# Reading an antibody's interface with bacterial GAPDH, residue by residue

## The surface the binder covers

The patch begins at a helix carrying Ala80, Trp84, Arg85, Gln86 and Ser87, runs through a loop of Glu88, Val89 and Asp90, and enters a strand at Ile91 and Val92. Gln63, Pro70 and Thr72 lie on neighbouring strands. It offers one prominent positive charge, Arg85, two negative ones, Glu88 and Asp90, and a greasy strip around Val89 to Val92. The target is bacterial glyceraldehyde-3-phosphate dehydrogenase (GAPDH), an enzyme of glycolysis, or perhaps one domain of it.

Target sequence: MVKVGINGFGRIGRNVLRAALGNQDIQIVAINDLTDSKTLAHLLKYDSLLGKLDADVTAGEGQLVVDGKPITVFSERDPANIPWRQSEVDIVIEATGFFTDRDKSGSTHP

The binder is an antibody Fv, a paired VH and VL, each numbered sequentially from its first residue.

Starting binder, VH and VL: VH: EVKLEESGGGLVQPGGSMKLSCVASGFTLSTAFMNWVRQSPEKGLDWVAEIAKETIGGVTHYAESVKGRFTISRDDSKNSVYLQMNNLRPEDTGIYYCTPYISGIIYWGQGTLVTVSA VL: DVVMTQTPLSLPVSLGDQASISCRSSQSLLNPSGKNYLHWFLQKPGQSPKLLIYKASNRASGVPERFSGSGSGTDFTLKISRVEAEDLGVYFCSQYFKYPLTFGGGTKLEIK

Folding the sequences together gives this model.
Amino acid sequence: MVKVGINGFGRIGRNVLRAALGNQDIQIVAINDLTDSKTLAHLLKYDSLLGKLDADVTAGEGQLVVDGKPITVFSERDPANIPWRQSEVDIVIEATGFFTDRDKSGSTHP
Amino acid sequence: EVKLEESGGGLVQPGGSMKLSCVASGFTLSTAFMNWVRQSPEKGLDWVAEIAKETIGGVTHYAESVKGRFTISRDDSKNSVYLQMNNLRPEDTGIYYCTPYISGIIYWGQGTLVTVSA
Amino acid sequence: DVVMTQTPLSLPVSLGDQASISCRSSQSLLNPSGKNYLHWFLQKPGQSPKLLIYKASNRASGVPERFSGSGSGTDFTLKISRVEAEDLGVYFCSQYFKYPLTFGGGTKLEIK
């Protein structure tokens, strides 16, 4: 079981979590986003392109609970301050790379 | 099974520099958060620095007392972690341990002595 | 910073006695999934520290069952049900939850 953290819980980050729910070798254990947990739970449950998620999703203090499994929610602006060790994360998926400071015209890249 | 071999300690004058090394075997270093912890009679156990796994960005953290003077680094291909210590002070004196963190398990090396004295 | 306070500082015992060591943190060490990031180590004379208990209550490999850890949040206890000569040394608690990582001041277990 590979424990995964997601930095950035926008549409890309939410799609990563949705895809991981069907994979028994991967568990999303933590996410980092500046948005509050209640809003993140709603956005995860209801996606305008992918529709309603077929899973139980609730919000708690500093976490989401998806099908009874907790996912820690961090809210760090600086990626270096994200305390991934607290959730025993094995690998981080960077889902915020589309908004770099160097792309002043609004371009994105990885 | 797990072995940790710290080296590079010794006697150094205040303001001097020293580089510590830790060579690990019996596990894959890339799966570990790597820490340095020091021990002295005056301060007990005193955390110095951590470097995260490369798969989560290799982020470093430092104790406030060493920020700007010490640099932790890792070379996973050599199963090694390093601590570059600059502008050493007498209060940096102690035994320095390499302490991997792997899924809740914390290992301790034998330690290497650093003495900072005029 | 999370301050770790151990009591007692010194614990004299007779062999076969029960021993109990307290560790208190200034902040909760409990994560949302119910795990406490509190660890116990033993440093025997002339040796480096060795892990005894991780995440408050889990014995490390090879640690005798007479050692047990308990507690949650801010209050933690290490118990030794029947002290043996090989148990003598200094016991430390530590939190690996928030930076900076911090250690208790130690409890010396010694024979009366």
């Amino acid at each position: 079981m590979v424990k995964v953290g997601i930095n950035g819980f926008g549409r890309i980050g939410r799609n990563v979590l949705r895809a991981a729910l069907g994979n028994q070798d991967i568990q999303i254990v933590a996410i980092n986003d500046l948005t509050d947990s209640k809003t993140l739970a709603h956005l995860l449950k209801y996606d305008s392109l992918l529709g309603k998620l077929d899973a139980d999703v609730t919000a708690g203090e500093g976490q989401l609970v998806v099908d009874g499994k907790p996912i820690t929610v961090f809210s760090e602006r600086d990626p270096a301050n994200i305390p991934w060790r607290q959730s025993e994360v094995d690998i981080v998926i960077e889902a915020t790379g589309f908004f770099t400071d160097r792309d002043k015209s609004g371009s994105t890249h990885p | 099974e797990v072995k940790l071999e710290e080296s590079g300690g010794g006697l150094v004058q205040p303001g001097g520099s020293m580089k510590l090394s830790c060579v690990a075997s019996g596990f894959t270093l890339s799966t570990a958060f790597m820490n340095w912890v020091r021990q002295s009679p005056e301060k007990g156990l005193d955390w110095v620095a951590e470097i995260a796994k490369e798969t989560i960005g290799g982020v470093t953290h430092y104790a406030e007392s060493v920020k700007g003077r010490f640099t932790i680094s890792r070379d996973d291909s050599k199963n090694s972690v390093y601590l570059q210590m600059n502008n050493l002070r007498p209060e940096d004196t102690g035994i320095y341990y390499c302490t991997p963190y792997i899924s809740g398990i914390i290992y301790w090396g034998q330690g290497t002595l650093v003495t900072v004295s005029a | 910073d999370v301050v770790m306070t151990q009591t007692p500082l010194s614990l004299p015992v007779s062999l076969g006695d029960q021993a109990s060591i307290s560790c208190r943190s200034s902040q909760s060490l409990l994560n949302p999934s119910g795990k406490n990031y509190l660890h116990w180590f033993l440093q025997k004379p002339g040796q480096s520290p060795k892990l005894l208990i991780y995440k408050a209550s889990n014995r490390a490999s090879g640690v005798p069952e007479r050692f047990s850890g308990s507690g949650s949040g801010t209050d933690f206890t290490l118990k030794i049900s029947r002290v043996e000569a090989e148990d003598l040394g200094v016991y430390f608690c530590s939190q690996y939850f928030k930076y900076p990582l911090t250690f208790g001041g130690g409890t010396k277990l010694e024979i009366k």

In the starting model, VH covers the loop and strand while also reaching Arg85, and VL sits mostly over Arg85, Gln86 and Glu88. Structures and outcomes alike are computed, each effect being read from a structure prediction model's score for the interface, and none has been measured. Each variant is built on the running best, which changes only when a variant is predicted to improve on it.

## The VH loops over Arg85 and the strand

The first swap is VH E50W, in CDR-H2. With it, the binder likely ranks far below the running best. Glu50 forms a salt bridge with the target's Arg85, whereas the model cannot place Trp50 with confidence. Tryptophan has no charge to offer Arg85, which probably accounts for much of the loss.

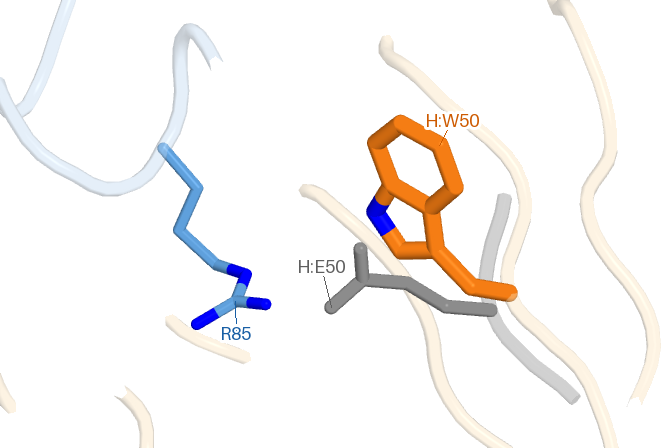
VH E50W, with the old side chain in gray, the new one in orange and the target's Arg85 in blue, laid onto the earlier design's pose. These views use one predicted model apiece and draw its polar contacts as dashes; some don't hold up in repeat predictions, and the text doesn't count them.

The next variant joins a CDR-H2 swap to a CDR-L3 swap: VH I56Y/VL Y99D. Set against the running best, it is predicted to be a far weaker binder of the target. VH Ile56 packs against the target's Trp84, Val89, Ile91 and Val92, while VL Tyr99 packs against Arg85. Neither replacement settles into a trustworthy position. The pair alone cannot show which swap does the damage.

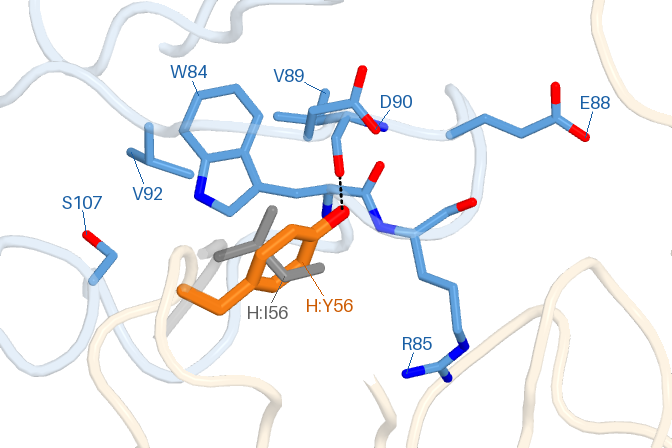
VH I56Y from the double variant, shown with target residues including Trp84, Val89, Asp90 and Val92.

## The VL loops over Gln86 and Glu88

VL F97Y, in CDR-L3, is likely neutral for binding the target relative to the running best. Phe97 packs on the target's Gln86 and also hydrogen-bonds to it through its own backbone. Tyr97 does both as well, presumably because it keeps the aromatic ring.

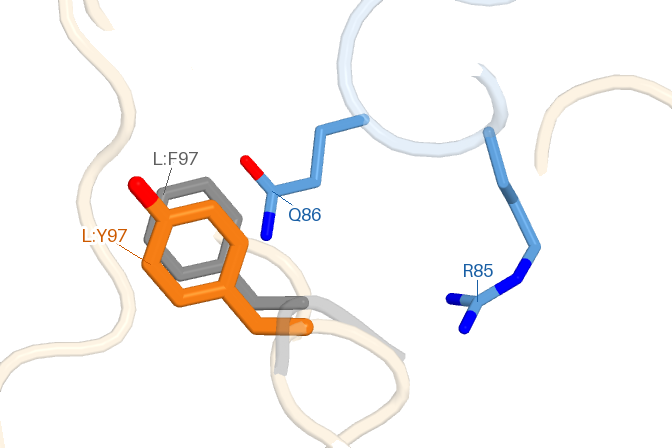
VL F97Y beside the target's Arg85 and Gln86.

VL K55N, in CDR-L2, is predicted to make a variant no different from the running best in binding. Lys55 forms a salt bridge with the target's Glu88, and uncharged Asn55 holds no steady contact. In the same model, VH Tyr101 and VL Tyr37 each gain a hydrogen bond to Glu88, which may make up for the lost charge pair.

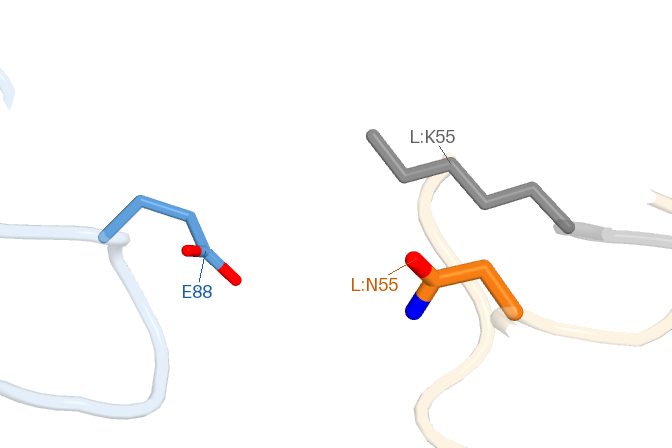
VL K55N near the target's Glu88.

If VL L101R is tested, it should come out far behind the running best. Leu101, in CDR-L3, only grazes the target's Arg85, so little contact is at stake. Its replacement has no reliable pose, but a second arginine beside Arg85 would likely be repelled by like charge.

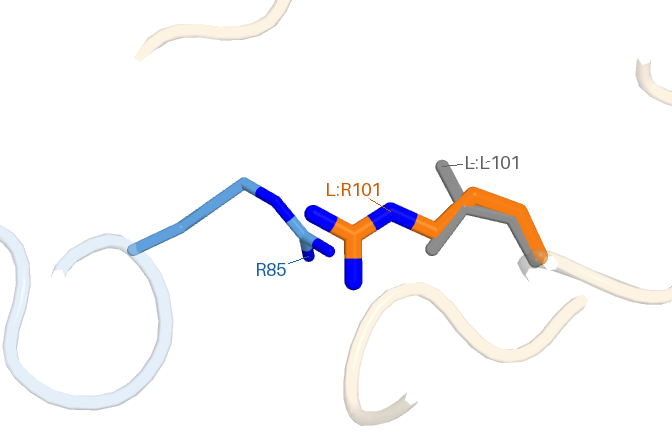
VL L101R and the target's Arg85, laid onto the earlier design's pose.

With VL F97A, the binder likely ranks below the running best, by a clear but not extreme margin. This is the position where tyrosine changes little. Alanine, which the model places without confidence, has no ring to cover the target's Gln86, and that missing surface is the likely cause.

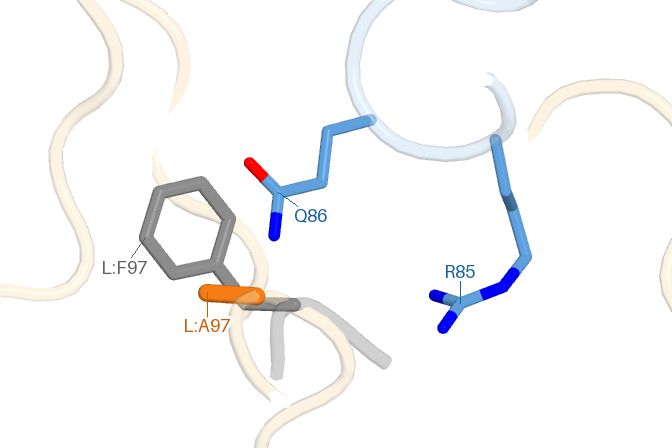
VL F97A beside the target's Arg85 and Gln86.

## CDR-H2 and CDR-H3 on the VH side

The VH I56F variant, set against the running best, is predicted to be a far weaker binder of the target. Ile56 is the residue packed among Trp84, Val89, Ile91 and Val92 of the target, and Phe56 finds no dependable place there. The new side chain is greasy too, so bulk is the likelier problem. This also shows that an aromatic ring at 56 can be costly without any change at VL Tyr99.

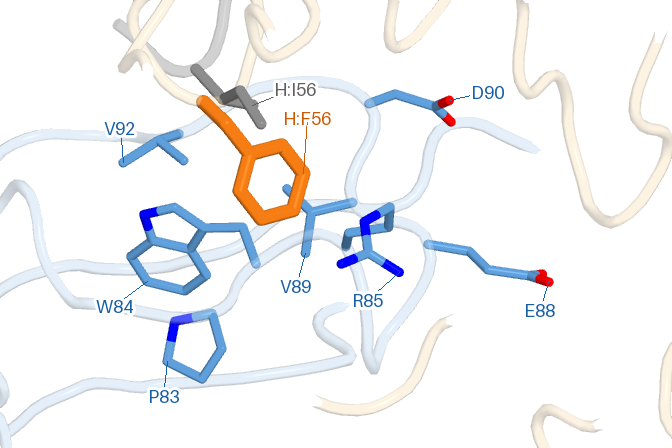
VH I56F among target residues including Trp84, Val89 and Val92, laid onto the earlier design's pose.

VH Y101K, in CDR-H3, is likely strongly detrimental to binding the target relative to the running best. Tyr101 packs its ring on the target's Arg85. Lys101, whose modelled position is uncertain, gives up that ring and brings a positive charge towards another, a plausible reason for the drop.

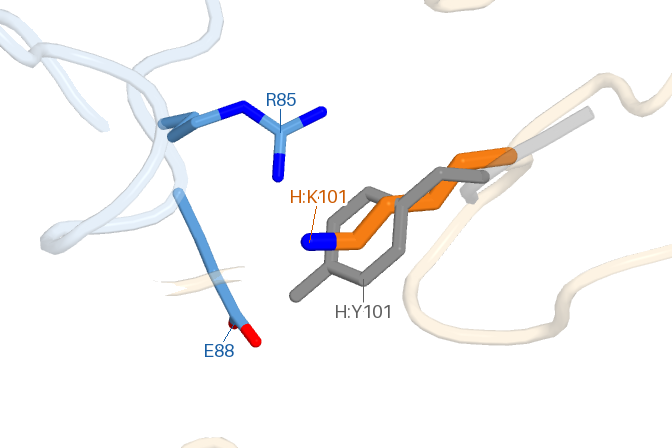
VH Y101K near the target's Arg85 and Glu88.

The VH T55V variant of this binder is predicted to be much weaker than the running best. Thr55, in CDR-H2, uses its side chain to hydrogen-bond to the backbone of the target's Asp90, packs on Ile91, and pairs backbone to backbone with Val92. Valine is similar in size but has no hydroxyl, so it cannot make the bond to Asp90. The model offers no firm pose for it.

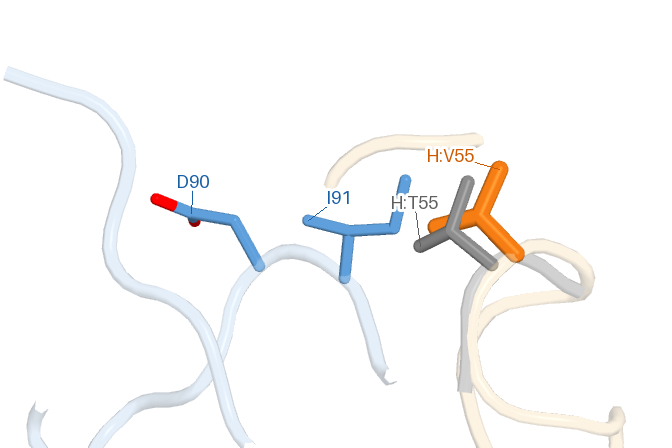
VH T55V with the target's Asp90 and Ile91, laid onto the earlier design's pose.

The next variant brings back one swap with a CDR-L1 partner: VH Y101K/VL S33I. If it is tested, it should come out far behind the running best. VH Y101K alone is predicted to be just as serious a setback, so the effect of VL S33I stays hidden. Ser33 makes only slight contact with the target's Pro70, and neither new side chain is placed with confidence.

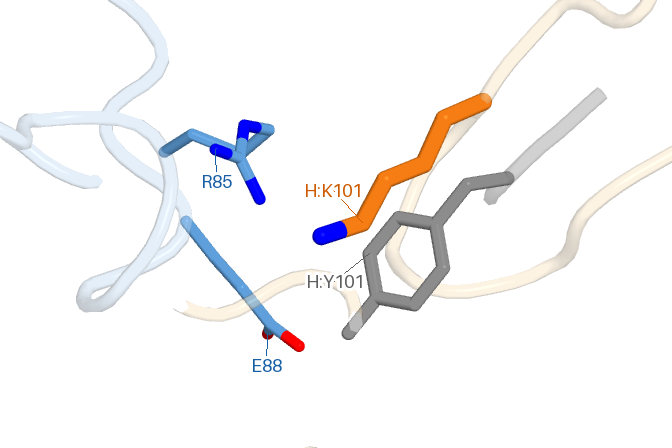
VH Y101K from the double variant, near the target's Arg85 and Glu88.

## CDR-L1 at the edge of the patch

With VL S33H, the binder likely ranks alongside the running best. His33 reaches further than serine, packing on the target's Val29 and Pro70 and hydrogen-bonding to the backbone of Val29. These extra contacts bring no predicted gain, and the model does not show why.

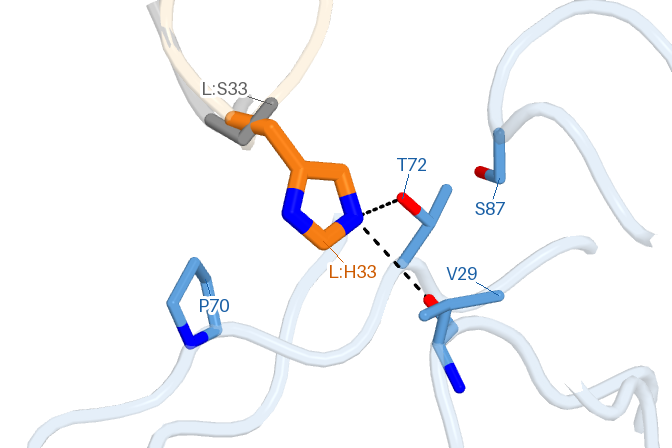
VL S33H near the target's Val29, Pro70, Thr72 and Ser87.

The next variant pairs two VL swaps, K35E in CDR-L1 and F97Y in CDR-L3. Set against the running best, K35E/F97Y is predicted to be a stronger binder of the target, and both swaps are carried forward. Tyr97 keeps the old contacts with the target's Gln86, and F97Y alone is predicted to be neutral. The gain therefore seems to need K35E, alone or in combination, yet residue 35 has no steady contact before or after. What does change is nearby: VH Tyr101 now packs on and hydrogen-bonds to Glu88, and VL Tyr37 hydrogen-bonds to the backbone of Arg85. How K35E might favor this is unclear.

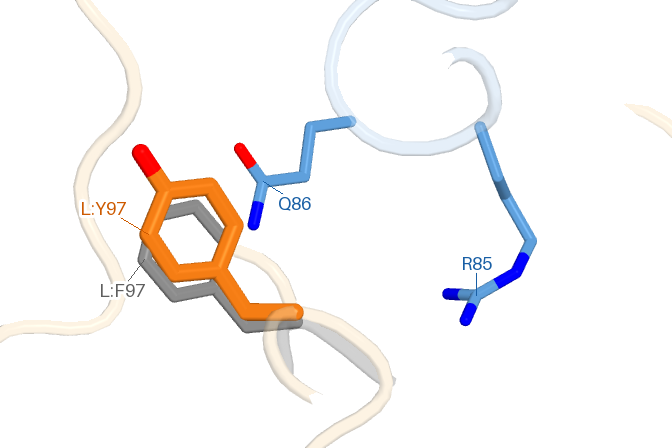
VL F97Y from the double variant, beside the target's Arg85 and Gln86.

VL N31R, in CDR-L1, is likely strongly detrimental to binding the target relative to the running best. Asn31 hydrogen-bonds through its side chain to the backbone of the target's Gln86. Arg31 has no confident placement; its greater size and its charge may both suit this spot poorly.

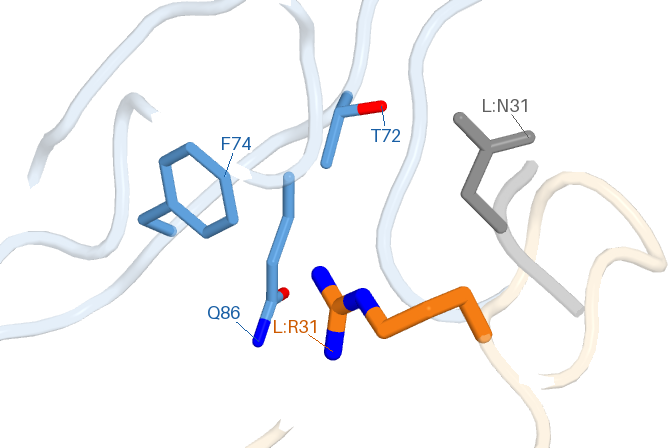
VL N31R near the target's Thr72, Phe74 and Gln86.

## VH side chains facing Arg85 and the strand

The VH Y101F variant of this binder is predicted to be weaker than the running best. Phe101 still packs on the target's Arg85 but loses both the hydrogen bond and the packing to Glu88. VL Tyr37 also drops its bond to the backbone of Arg85. Since the two side chains differ only by a hydroxyl, that group probably matters here.

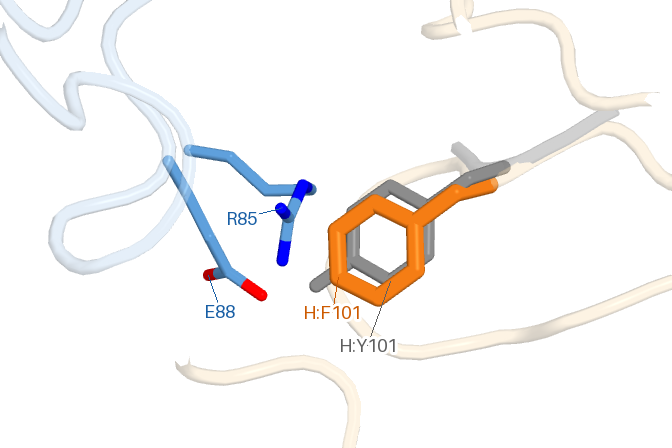
VH Y101F with the target's Arg85 and Glu88.

Two neighbours in CDR-H2 change together in VH T55V/I56L. If this variant is tested, it should come out behind the running best. Val55 keeps its packing on the target's Ile91 but loses the hydrogen bonds to Asp90 and Val92. Leu56 touches Ile91 and Val92, no longer Trp84 or Val89. The missing threonine hydroxyl is a likely contributor, as T55V is also predicted to be harmful alone, but the share due to I56L is unknown.

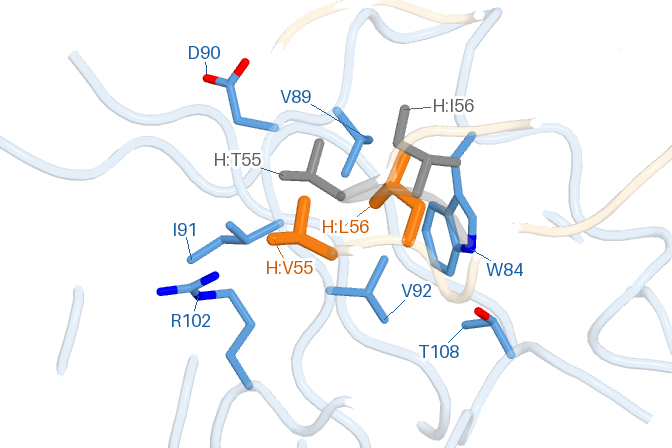
VH T55V/I56L among target residues including Trp84, Val89, Asp90, Ile91 and Val92.

With VH F33D, in CDR-H1, the binder likely ranks above the running best and takes its place. Phe33 packs on the target's Arg85, while Asp33 forms a salt bridge with it. Matching a positive charge with a negative one is the probable benefit. Nearby, VH Lys53 trades its salt bridge with Asp90 for packing, and VL Tyr37 now packs on Arg85.

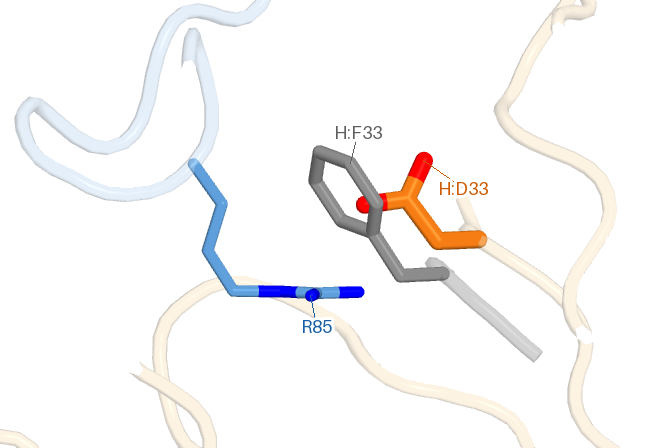
VH F33D facing the target's Arg85.

VH I56V returns to CDR-H2. Set against the running best, this variant is predicted to be a stronger binder of the target, and the swap is kept. Val56 packs on the target's Val89 and Val92, without the contacts Ile56 makes to Trp84 and Ile91. Fewer contacts do not explain a gain; perhaps the smaller side chain simply fits with less strain.

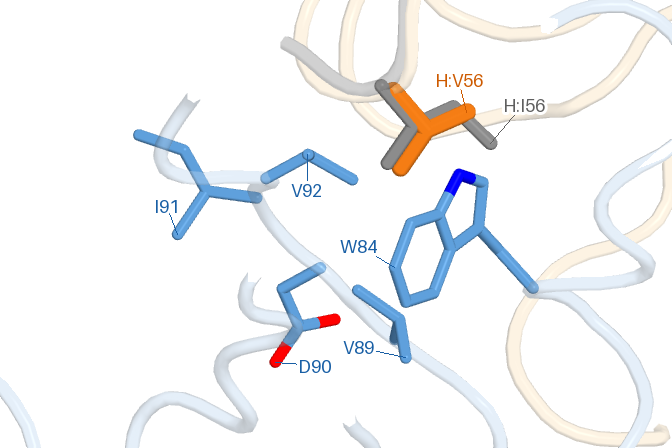
VH I56V among the target's Trp84, Val89, Asp90, Ile91 and Val92.

## The finished interface

The overall best carries VH F33D and I56V with VL K35E and F97Y, and it is predicted to bind far better than the starting design.

Final binder, VH and VL: VH: EVKLEESGGGLVQPGGSMKLSCVASGFTLSTADMNWVRQSPEKGLDWVAEIAKETVGGVTHYAESVKGRFTISRDDSKNSVYLQMNNLRPEDTGIYYCTPYISGIIYWGQGTLVTVSA VL: DVVMTQTPLSLPVSLGDQASISCRSSQSLLNPSGENYLHWFLQKPGQSPKLLIYKASNRASGVPERFSGSGSGTDFTLKISRVEAEDLGVYFCSQYYKYPLTFGGGTKLEIK

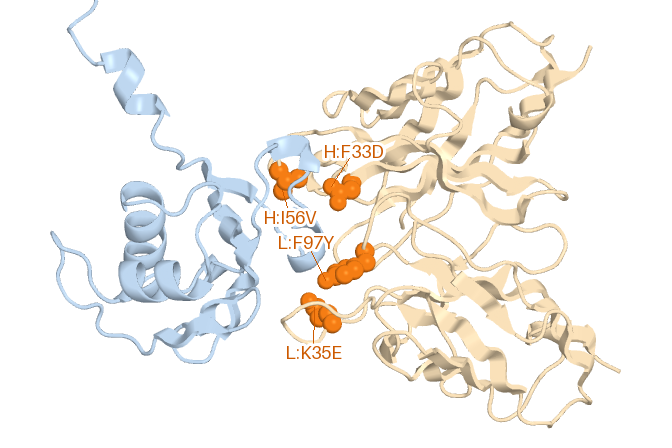
The whole final complex, with the target in pale blue, the binder in pale orange and the side chains that differ from the start as orange spheres.

## What this target wants from a binder

The predictions favor treating Arg85 as the anchor. Acids suit it at VH 33 and 50, and tyrosines border it at VH 101 and VL 99. Extra positive charge close by, as in VH Y101K or VL L101R, is best avoided. VH 101 favors tyrosine in particular, whose ring lies on Arg85 and whose hydroxyl seems to help at Glu88.

Along the loop and strand, VH 55 favors threonine, which can hydrogen-bond where valine cannot. VH 56 favors a small, branched, greasy side chain: valine is predicted to beat isoleucine, and phenylalanine to fail badly. Tyrosine and leucine also appear in losing variants there, but only beside other swaps.

Over Gln86, VL 97 favors an aromatic ring, either phenylalanine or tyrosine, and VL 31 favors asparagine over bulky, charged arginine. VL 55 and VL 33 look more forgiving, since K55N and S33H are both predicted to change little. Glutamate at VL 35 belongs to the best design, but its benefit is seen only alongside F97Y and has no clear explanation in the contacts.